# A nanobody against a dehydrogenase NAD-binding domain

The starting design is a nanobody whose CDR3 loop lies across a hydrophobic patch on its target, with CDR1, CDR2 and several framework residues touching alongside. The target is a D-isomer specific 2-hydroxyacid dehydrogenase NAD-binding domain-containing protein from Secundilactobacillus paracollinoides.

Target sequence: MGHDLIGATVGIVGYGHIGQAVAKILSSFGVTVLIYNRTHYETAYGEYVDWDTLFKTADFVTLHLAAVPETTKIINAETLALMKPTASLINLARGAIVDEEALE

Starting nanobody: QVQLVEYGGGSVQAGGYLRLSCVASGSTISTYAMGWYRQAPGKERELVASITSGGRTIYADSVKGRFTISRDNAKNTVYLQMNSLKPEDTAVYYCAALRLSYGIDFYWGQGTQVTVSS

Folding the sequences together gives this model.
């Protein structure tokens, strides 16, 4: 069930070193990149949007936030309800940042 | 898990050619987008060319018309034909595989050195 990446929209939550590397790779493959980050760095690899817009628009959301008290469980039922029914959540640090009960 | 191994690097004179191969194992690449990147000393790794699972290609401006990326899913292999080589093409070349699914499935190869002498 692989899909062509051209035309896909990926939301990146967290735009530090890792998030920027991910955006660069994704744009190399023709993916539209949306970015949520507190600090807005100069970037050629995507467009900054607010939280609600990112989650409502993205086909895939990837999380690159530090696992600190401020980000614990920040992805909750309210956030997940914004996402398209067909959207996927991609998270390298998923266990610390995502409210697992809300995923049910 | 996908493992990627690059072959075909070496030293050539400017104006020469090389063909790089990237052989994948552990999984088929048929659902992956594949790419070639390069890193010169003191520089960041940059895209050279990419090819989607559907066969669409993207090239860096600096290599358009000189390099061709292709894939052979039956052999689980991606190629980079490098023609009209310039000293500026000197770098370590890396193969990459990307698939967006339940996670970001992204893998790098170990790299192969290409050296172009003037």
């Amino acid at each position: 069930m692989g899909h062509d990446l051209i035309g896909a929209t990926v939301g990146i939550v967290g735009y530090g070193h890792i998030g920027q590397a991910v955006a660069k790779i994704l744009s190399s493959f023709g993916v539209t990149v949306l970015i949520y980050n507190r600090t807005h760095y100069e970037t050629a690899y995507g467009e900054y949007v607010d939280w609600d817009t990112l989650f409502k628009t993205a086909d895939f959301v990837t999380l690159h936030l530090a696992a600190v008290p401020e980000t614990t469980k920040i992805i909750n039922a309210e956030t997940l309800a914004l996402m398209k029914p067909t959207a996927s959540l991609i998270n390298l640090a998923r266990g610390a940042i995502v409210d697992e009960e809300a995923l049910e | 898990q996908v493992q990627l191994v690059e072959y075909g690097g070496g030293s050539v004179q400017a104006g020469g050619y090389l063909r790089l191969s990237c052989v994948a194992s552990g999984s088929t690449i048929s659902t992956y987008a594949m790419g070639w990147y390069r890193q010169a000393p003191g520089k960041e790794r940059e895209l050279v060319a990419s090819i989607t699972s559907g066969g669409r290609t993207i090239y860096a401006d600096s290599v358009k018309g000189r390099f061709t990326i292709s894939r052979d899913n039956a052999k689980n292999t991606v190629y980079l034909q490098m023609n009209s080589l310039k000293p500026e093409d000197t770098a370590v070349y890396y193969c990459a595989a990307l698939r967006l699914s339940y996670g970001i499935d992204f893998y790098w190869g170990q790299g192969t050195q290409v050296t172009v002498s003037s």

All structures and binding changes here are computed, and none is measured. Residues are numbered sequentially along each chain, without an antibody numbering scheme. Each round alters the running best, initially the starting design, and is compared with it.

## The hydrophobic patch and its rim

The binder's Leu100, in CDR3, rests against the target's Leu5, Leu26, Phe60 and Ile90. In what direction, if any, does Leu100 to Trp move predicted binding?

Downward, so the starting design stays. The variant cannot be placed on the target with confidence. A plausible reason is that the hollow among these side chains fits leucine but has little room for an indole ring.

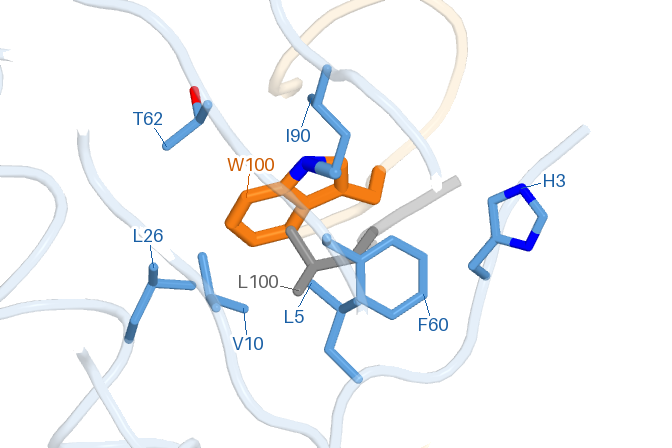
Leu100 to Trp near the target's Leu5, Leu26, Phe60 and Ile90, with the old side chain gray, the new one orange and target residues blue. Throughout, dashed lines are the polar contacts of just the one model drawn; the text follows the consensus of the predictions, so the two can differ.

In CDR2, the binder's Thr52 touches the target's Ile6. With Thr52 to Arg and Leu100 to Phe together, is the binder predicted to become less sticky?

Yes, less sticky, and the pair is dropped. Again no reliable pose emerges. Phenylalanine may crowd the hollow, or arginine may sit poorly beside a nonpolar residue, but their effects cannot be separated.

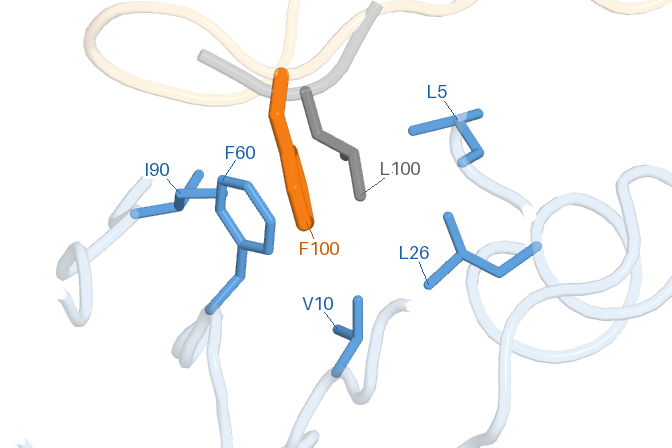
Leu100 to Phe, laid onto the earlier design's pose, with the target's Leu5, Leu26, Phe60 and Ile90.

The binder's Ile58, also in CDR2, only grazes the target's Phe29 and Gly30. Does Ile58 to Leu improve or worsen modelled binding?

Neither; it looks neutral, and isoleucine stays. The variant's pose is uncertain, but exchanging similar side chains at the rim probably changes little.

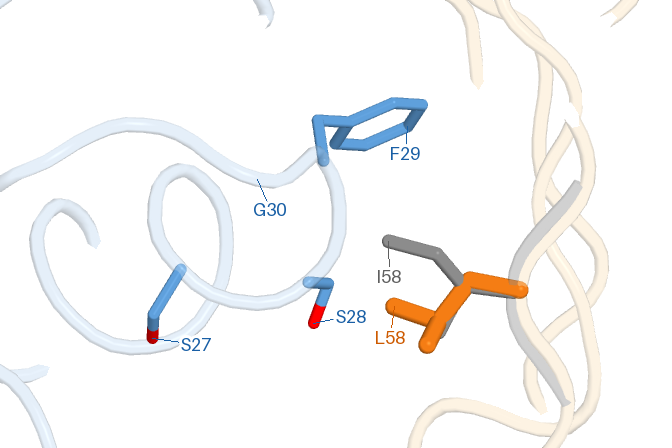
Ile58 to Leu, laid onto the earlier design's pose, near the target's Ser28, Phe29 and Gly30.

## The target's N-terminal loop and its surroundings

The binder's Ser53, in CDR2, just reaches the target's His3. Should we expect Ser53 to Gln to boost binding?

Yes, a boost is predicted, and this becomes the running best. Gln53 hydrogen-bonds to the backbone of His3, and the binder's Ala33 gains contact with the target's Leu5. The longer polar side chain seems to span a gap that serine cannot.

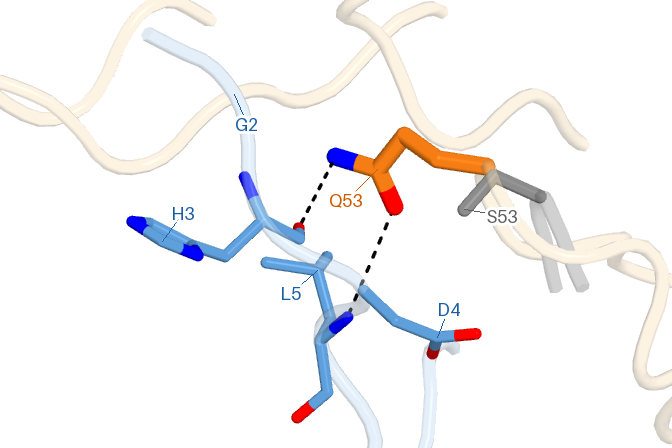
Ser53 to Gln beside the target's Gly2, His3, Asp4 and Leu5.

The binder's Ile58 now leans on the target's Phe29, while its Leu98, in CDR3, touches both Leu5 and Phe29. Which way do Ile58 to Val and Leu98 to Phe send computed binding?

Sharply downward, and neither is kept. The model finds no convincing placement. An aromatic ring at 98 could crowd the patch, though shortening residue 58 may also contribute.

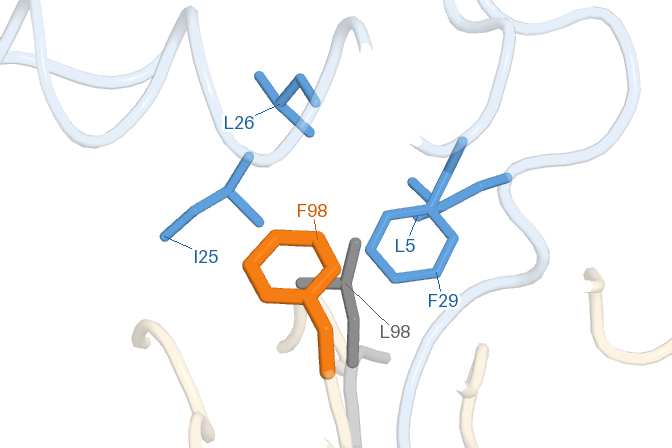
Leu98 to Phe among the target's Leu5, Ile25, Leu26 and Phe29.

The binder's Tyr102, in CDR3, brushes the target's Ile90. Does Tyr102 to Thr make the modelled binder less sticky?

No, about equally sticky, so tyrosine remains. Thr102 only skims the target's Leu89 and Ile90, suggesting that neither side chain does much at the interface.

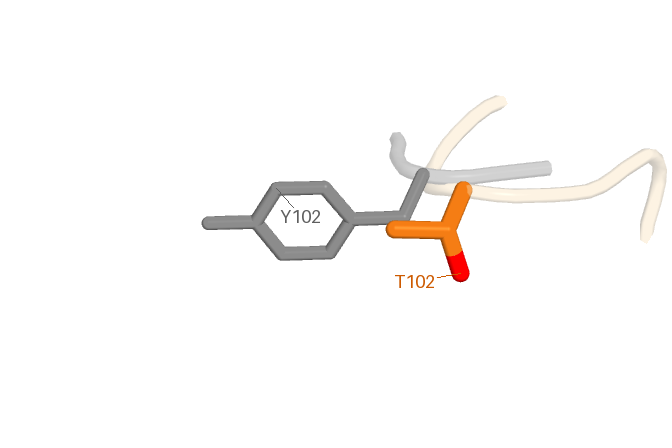
Tyr102 to Thr, with no target residue close enough to be drawn.

The binder's Gln53 bonds to the backbone of the target's His3. Is Gln53 to Tyr predicted to improve or worsen binding?

Worsen it, so glutamine stays. Tyr53 keeps a hydrogen bond to that backbone and packs against His3, and the binder's Phe106 picks up the target's Phe29. However, the binder's Ala33 loses the target's Leu5. The bulky ring may shift how the nanobody sits, at a cost the added contacts do not repay.

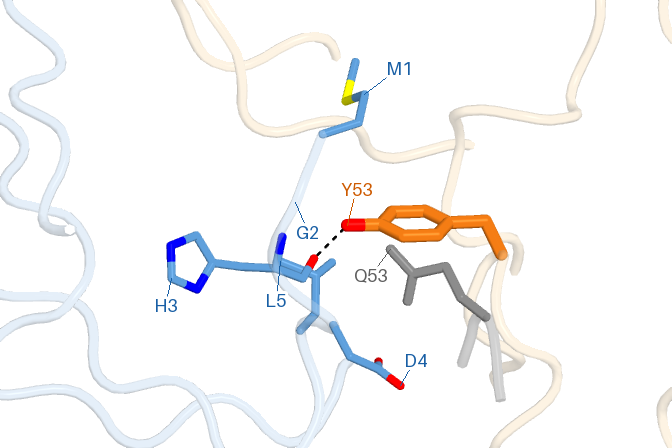
Gln53 to Tyr beside the target's Gly2, His3, Asp4 and Leu5.

The binder's Thr52 now hydrogen-bonds to the target's Asp4 and touches Asp4 and Ile6, while its Gly103, in CDR3, hardly meets Ile90. Should Thr52 to Tyr with Gly103 to Ala boost predicted binding?

Yes, a boost is likely, and both enter the running best. Tyr52 lies against the target's Leu5, Ile6 and Phe29 and hydrogen-bonds to the Phe29 backbone. Ala103 meets the target's Leu92, and the binder's Ile104 gains a backbone hydrogen bond with that residue.

Elsewhere, the binder's Leu47 gains the target's Phe29 as Ile58 loses it, and its Tyr37 gives up a hydrogen bond to the target's Ser28. The binder's Arg99 also nears the like-charged Arg94 of the target. Fuller nonpolar packing and backbone pairing probably outweigh these costs, but neither substitution can be credited alone.

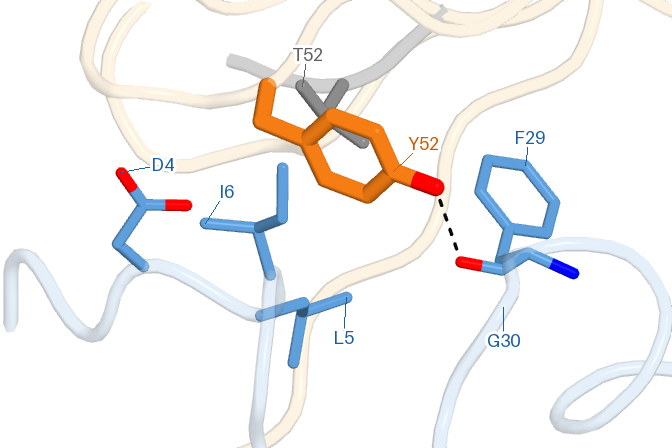
Thr52 to Tyr with the target's Asp4, Leu5, Ile6 and Phe29.

## CDR3 along the target's strand

The binder's Tyr102 now lies loosely beside the target's Leu89 through Leu92 and Arg94. In this setting, in what direction does Tyr102 to Thr move predicted binding?

It stays put, and so does the running best. Thr102 skims the same stretch apart from Arg94, and the binder's Glu44 loses its salt bridge with the target's Lys24. Neither that bridge nor the ring at 102 appears essential.

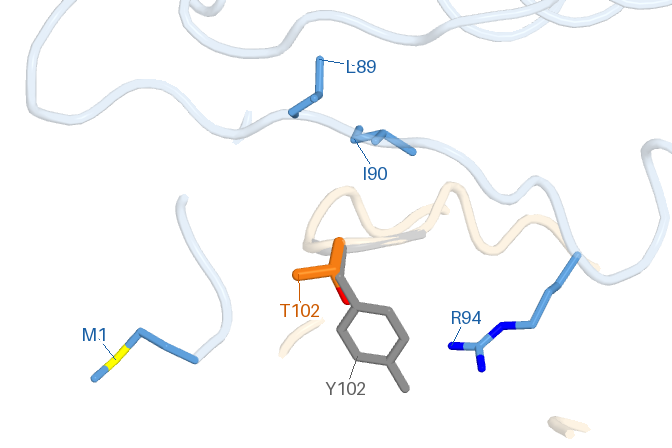
Tyr102 to Thr near the target's Leu89, Ile90 and Arg94.

The binder's Ile58 now touches the target's Ile6. Its Phe106, in CDR3, packs against the target's Ile25 and Ala96 and pairs backbones with Arg94 and Ala96. Do Ile58 to Ala and Phe106 to Thr leave it less sticky in the model?

Yes, less sticky, and both are discarded. Ala58 has no lasting contact, and Thr106 keeps only Ile25. The binder's Leu47 loses the target's Phe29, and its Gln53 and Gly54 lose hydrogen bonds to the N-terminal loop. Trimming both hydrophobic side chains seems to loosen the fit broadly.

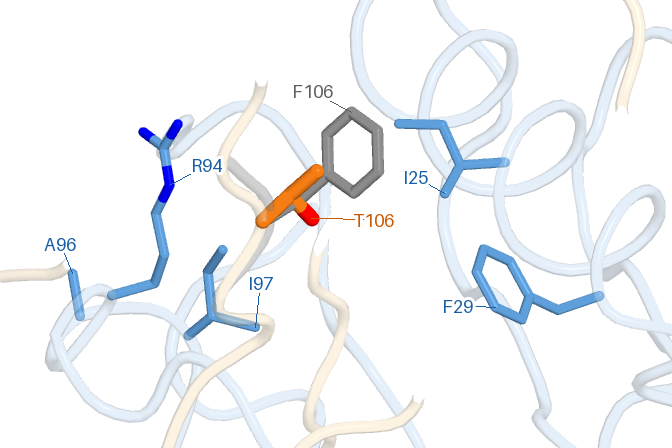
Phe106 to Thr near the target's Ile25, Arg94, Ala96 and Ile97.

The binder's Ile104 nestles among the target's Val22, Thr62, Ile90, Ala93 and Ile97 and pairs backbones with Leu92 and Arg94. Next to it, Asp105 forms a salt bridge with that arginine. Do Ile104 to Val and Asp105 to Leu improve or worsen computed binding?

They worsen it greatly and are not carried forward. Val104 retains only Val22, and Leu105 finds no steady partner. The binder's Tyr102 gains a backbone bond with the target's Asn91, but its Ala103 and Ala33 lose the target's Leu92 and Leu5, respectively. Poorer filling, the lost charge pair or both may dislodge the loop.

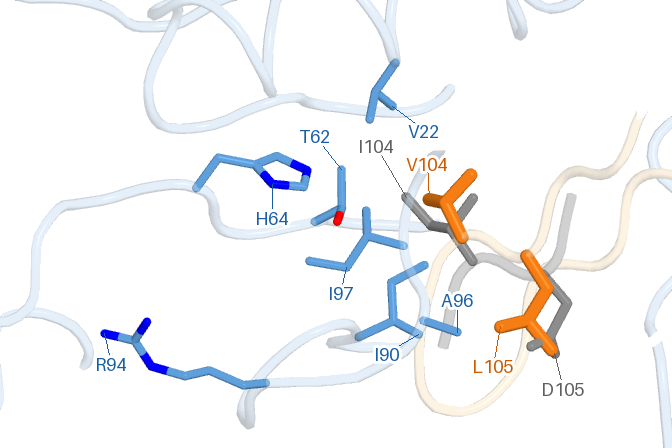
Ile104 to Val and Asp105 to Leu near the target's Val22, Thr62, Ile90, Arg94 and Ile97.

The binder's Ser50, in CDR2, sits against the target's Phe29, and its Tyr102 still grazes the strand. Should we expect Ser50 to Arg with Tyr102 to Leu to boost binding?

No, a steep decline is predicted, and the pair is set aside. No trustworthy pose is found. Since 102 tolerates threonine, suspicion falls on forcing a long, charged arginine against Phe29, though this is not tested alone.

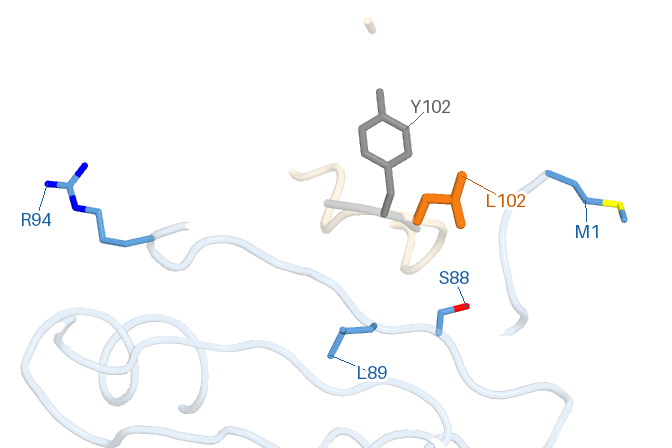
Tyr102 to Leu near the target's Ser88, Leu89 and Arg94.

The binder's Phe106 holds the target's Ile25 and Ala96, with backbone bonds to Arg94 and Ala96. Where does Phe106 to Leu take modelled binding?

Far downward, so phenylalanine stays. As with threonine, only the Ile25 contact survives. The binder's Tyr37 regains its bond to the target's Ser28, but its Leu47, Ile58 and Leu98 lose the target's Phe29, Ile6 and Ile25, respectively. Hydrophobicity alone seems insufficient: the broad ring may hold the backbone where it can pair.

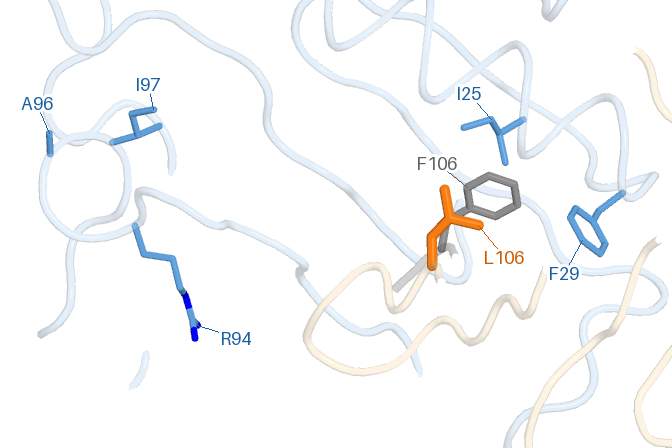
Phe106 to Leu with the target's Ile25, Phe29, Arg94, Ala96 and Ile97.

## Around the target's Phe29 and Arg94

The binder's Ser50 rests on the target's Phe29. With Ser50 to Pro, is the binder predicted to be less sticky?

No, stickier, and proline joins the running best. Pro50 touches the same ring, while the binder's Ile58 and Ile104 lose the target's Ile6 and Ala93, respectively. The contacts do not explain the gain, though a compact, rigid, nonpolar residue may suit an aromatic face better than a hydroxyl does.

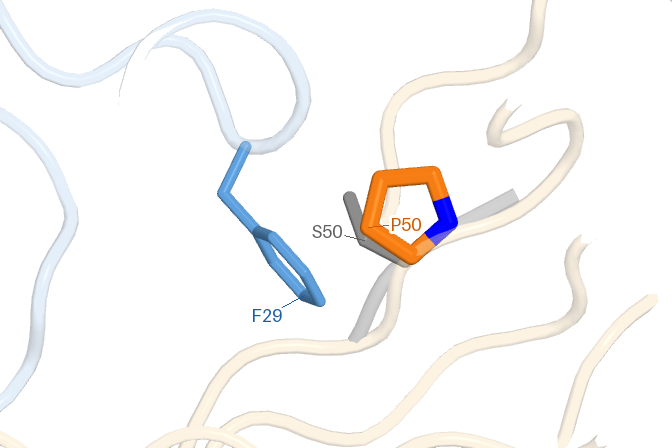
Ser50 to Pro against the target's Phe29.

The binder's Tyr102 remains only lightly engaged with the target's strand, including Arg94. Does Tyr102 to Glu improve or worsen predicted binding?

Neither, and tyrosine is kept. Glu102 forms a salt bridge with Arg94. The binder's Tyr37 and Ala103 gain the target's Ser28 and Arg94, respectively, while its Trp108 loses Ala96. A charge pair at this peripheral spot may earn little in competition with water.

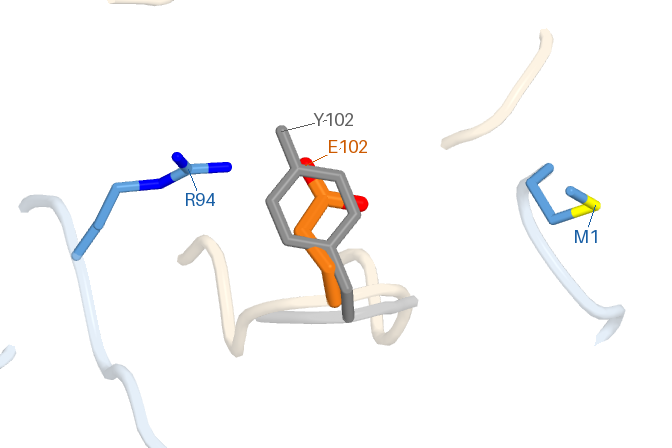
Tyr102 to Glu with the target's Met1 and Arg94.

The binder's Tyr52 covers the target's Leu5, Ile6 and Phe29 and bonds to the Phe29 backbone. Should Tyr52 to Lys boost computed binding?

No, expect a large decline; tyrosine stays. Lys52 touches Asp4 and Ile6 and bonds to the Ile6 backbone, but leaves Leu5 and Phe29. The binder's Gln53 loses its hold on the target's Asp4 and Leu5, and its Glu44 loses Lys24. New contacts from the binder's Tyr37 and Pro50 do not compensate. A flexible, charged chain appears a poor replacement for a ring on this nonpolar surface.

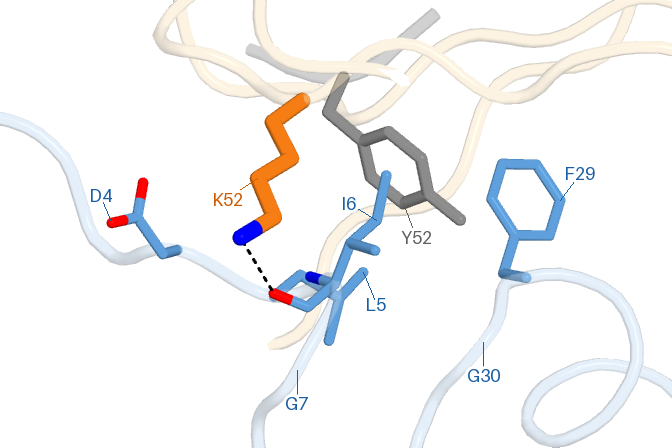
Tyr52 to Lys with the target's Asp4, Leu5, Ile6 and Phe29.

## The whole interface

The overall best carries Ser50 to Pro, Thr52 to Tyr, Ser53 to Gln and Gly103 to Ala. It is predicted to bind far better than the start, with moderate confidence in its interface.

Final nanobody: QVQLVEYGGGSVQAGGYLRLSCVASGSTISTYAMGWYRQAPGKERELVAPIYQGGRTIYADSVKGRFTISRDNAKNTVYLQMNSLKPEDTAVYYCAALRLSYAIDFYWGQGTQVTVSS

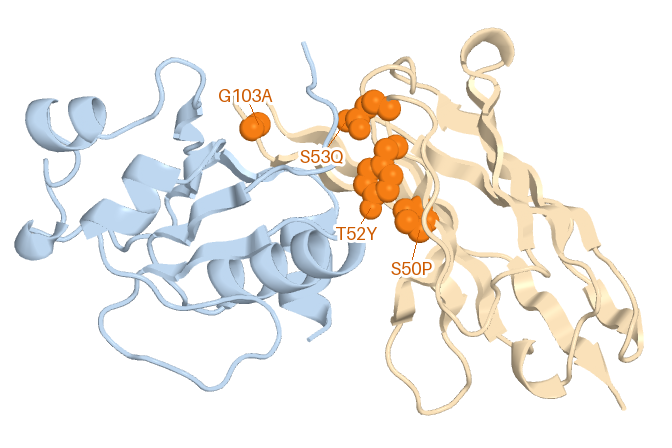
The final complex, with the target pale blue, the binder pale orange and side chains that differ from the start as orange spheres.

The predictions favor close nonpolar cover of the target's Leu5, Ile6 and Phe29, supplied by the binder's compact Pro50, aromatic Tyr52 and Leu98, with help from Ala33, Tyr37 and Leu47. Leucine at binder position 100 suits the hollow beside the target's Leu26 and Phe60. At 53, a long, slender polar side chain reaches the backbone of the target's N-terminal loop.

They also favor CDR3 pairing backbones with the target's Leu92, Arg94 and Ala96. Here the binder's Phe106 has the clearest support, while Ala103, the deeply seated Ile104 and the acidic Asp105 are tested only in combinations. Position 102 accepts several side chains without predicted benefit.

The predictions argue against tryptophan at 100, tyrosine at 53, lysine at 52 and a smaller residue at 106. Less certainly, they discourage phenylalanine at 98 or 100, arginine at 50 or 52, and trimming 104 while removing the charge at 105.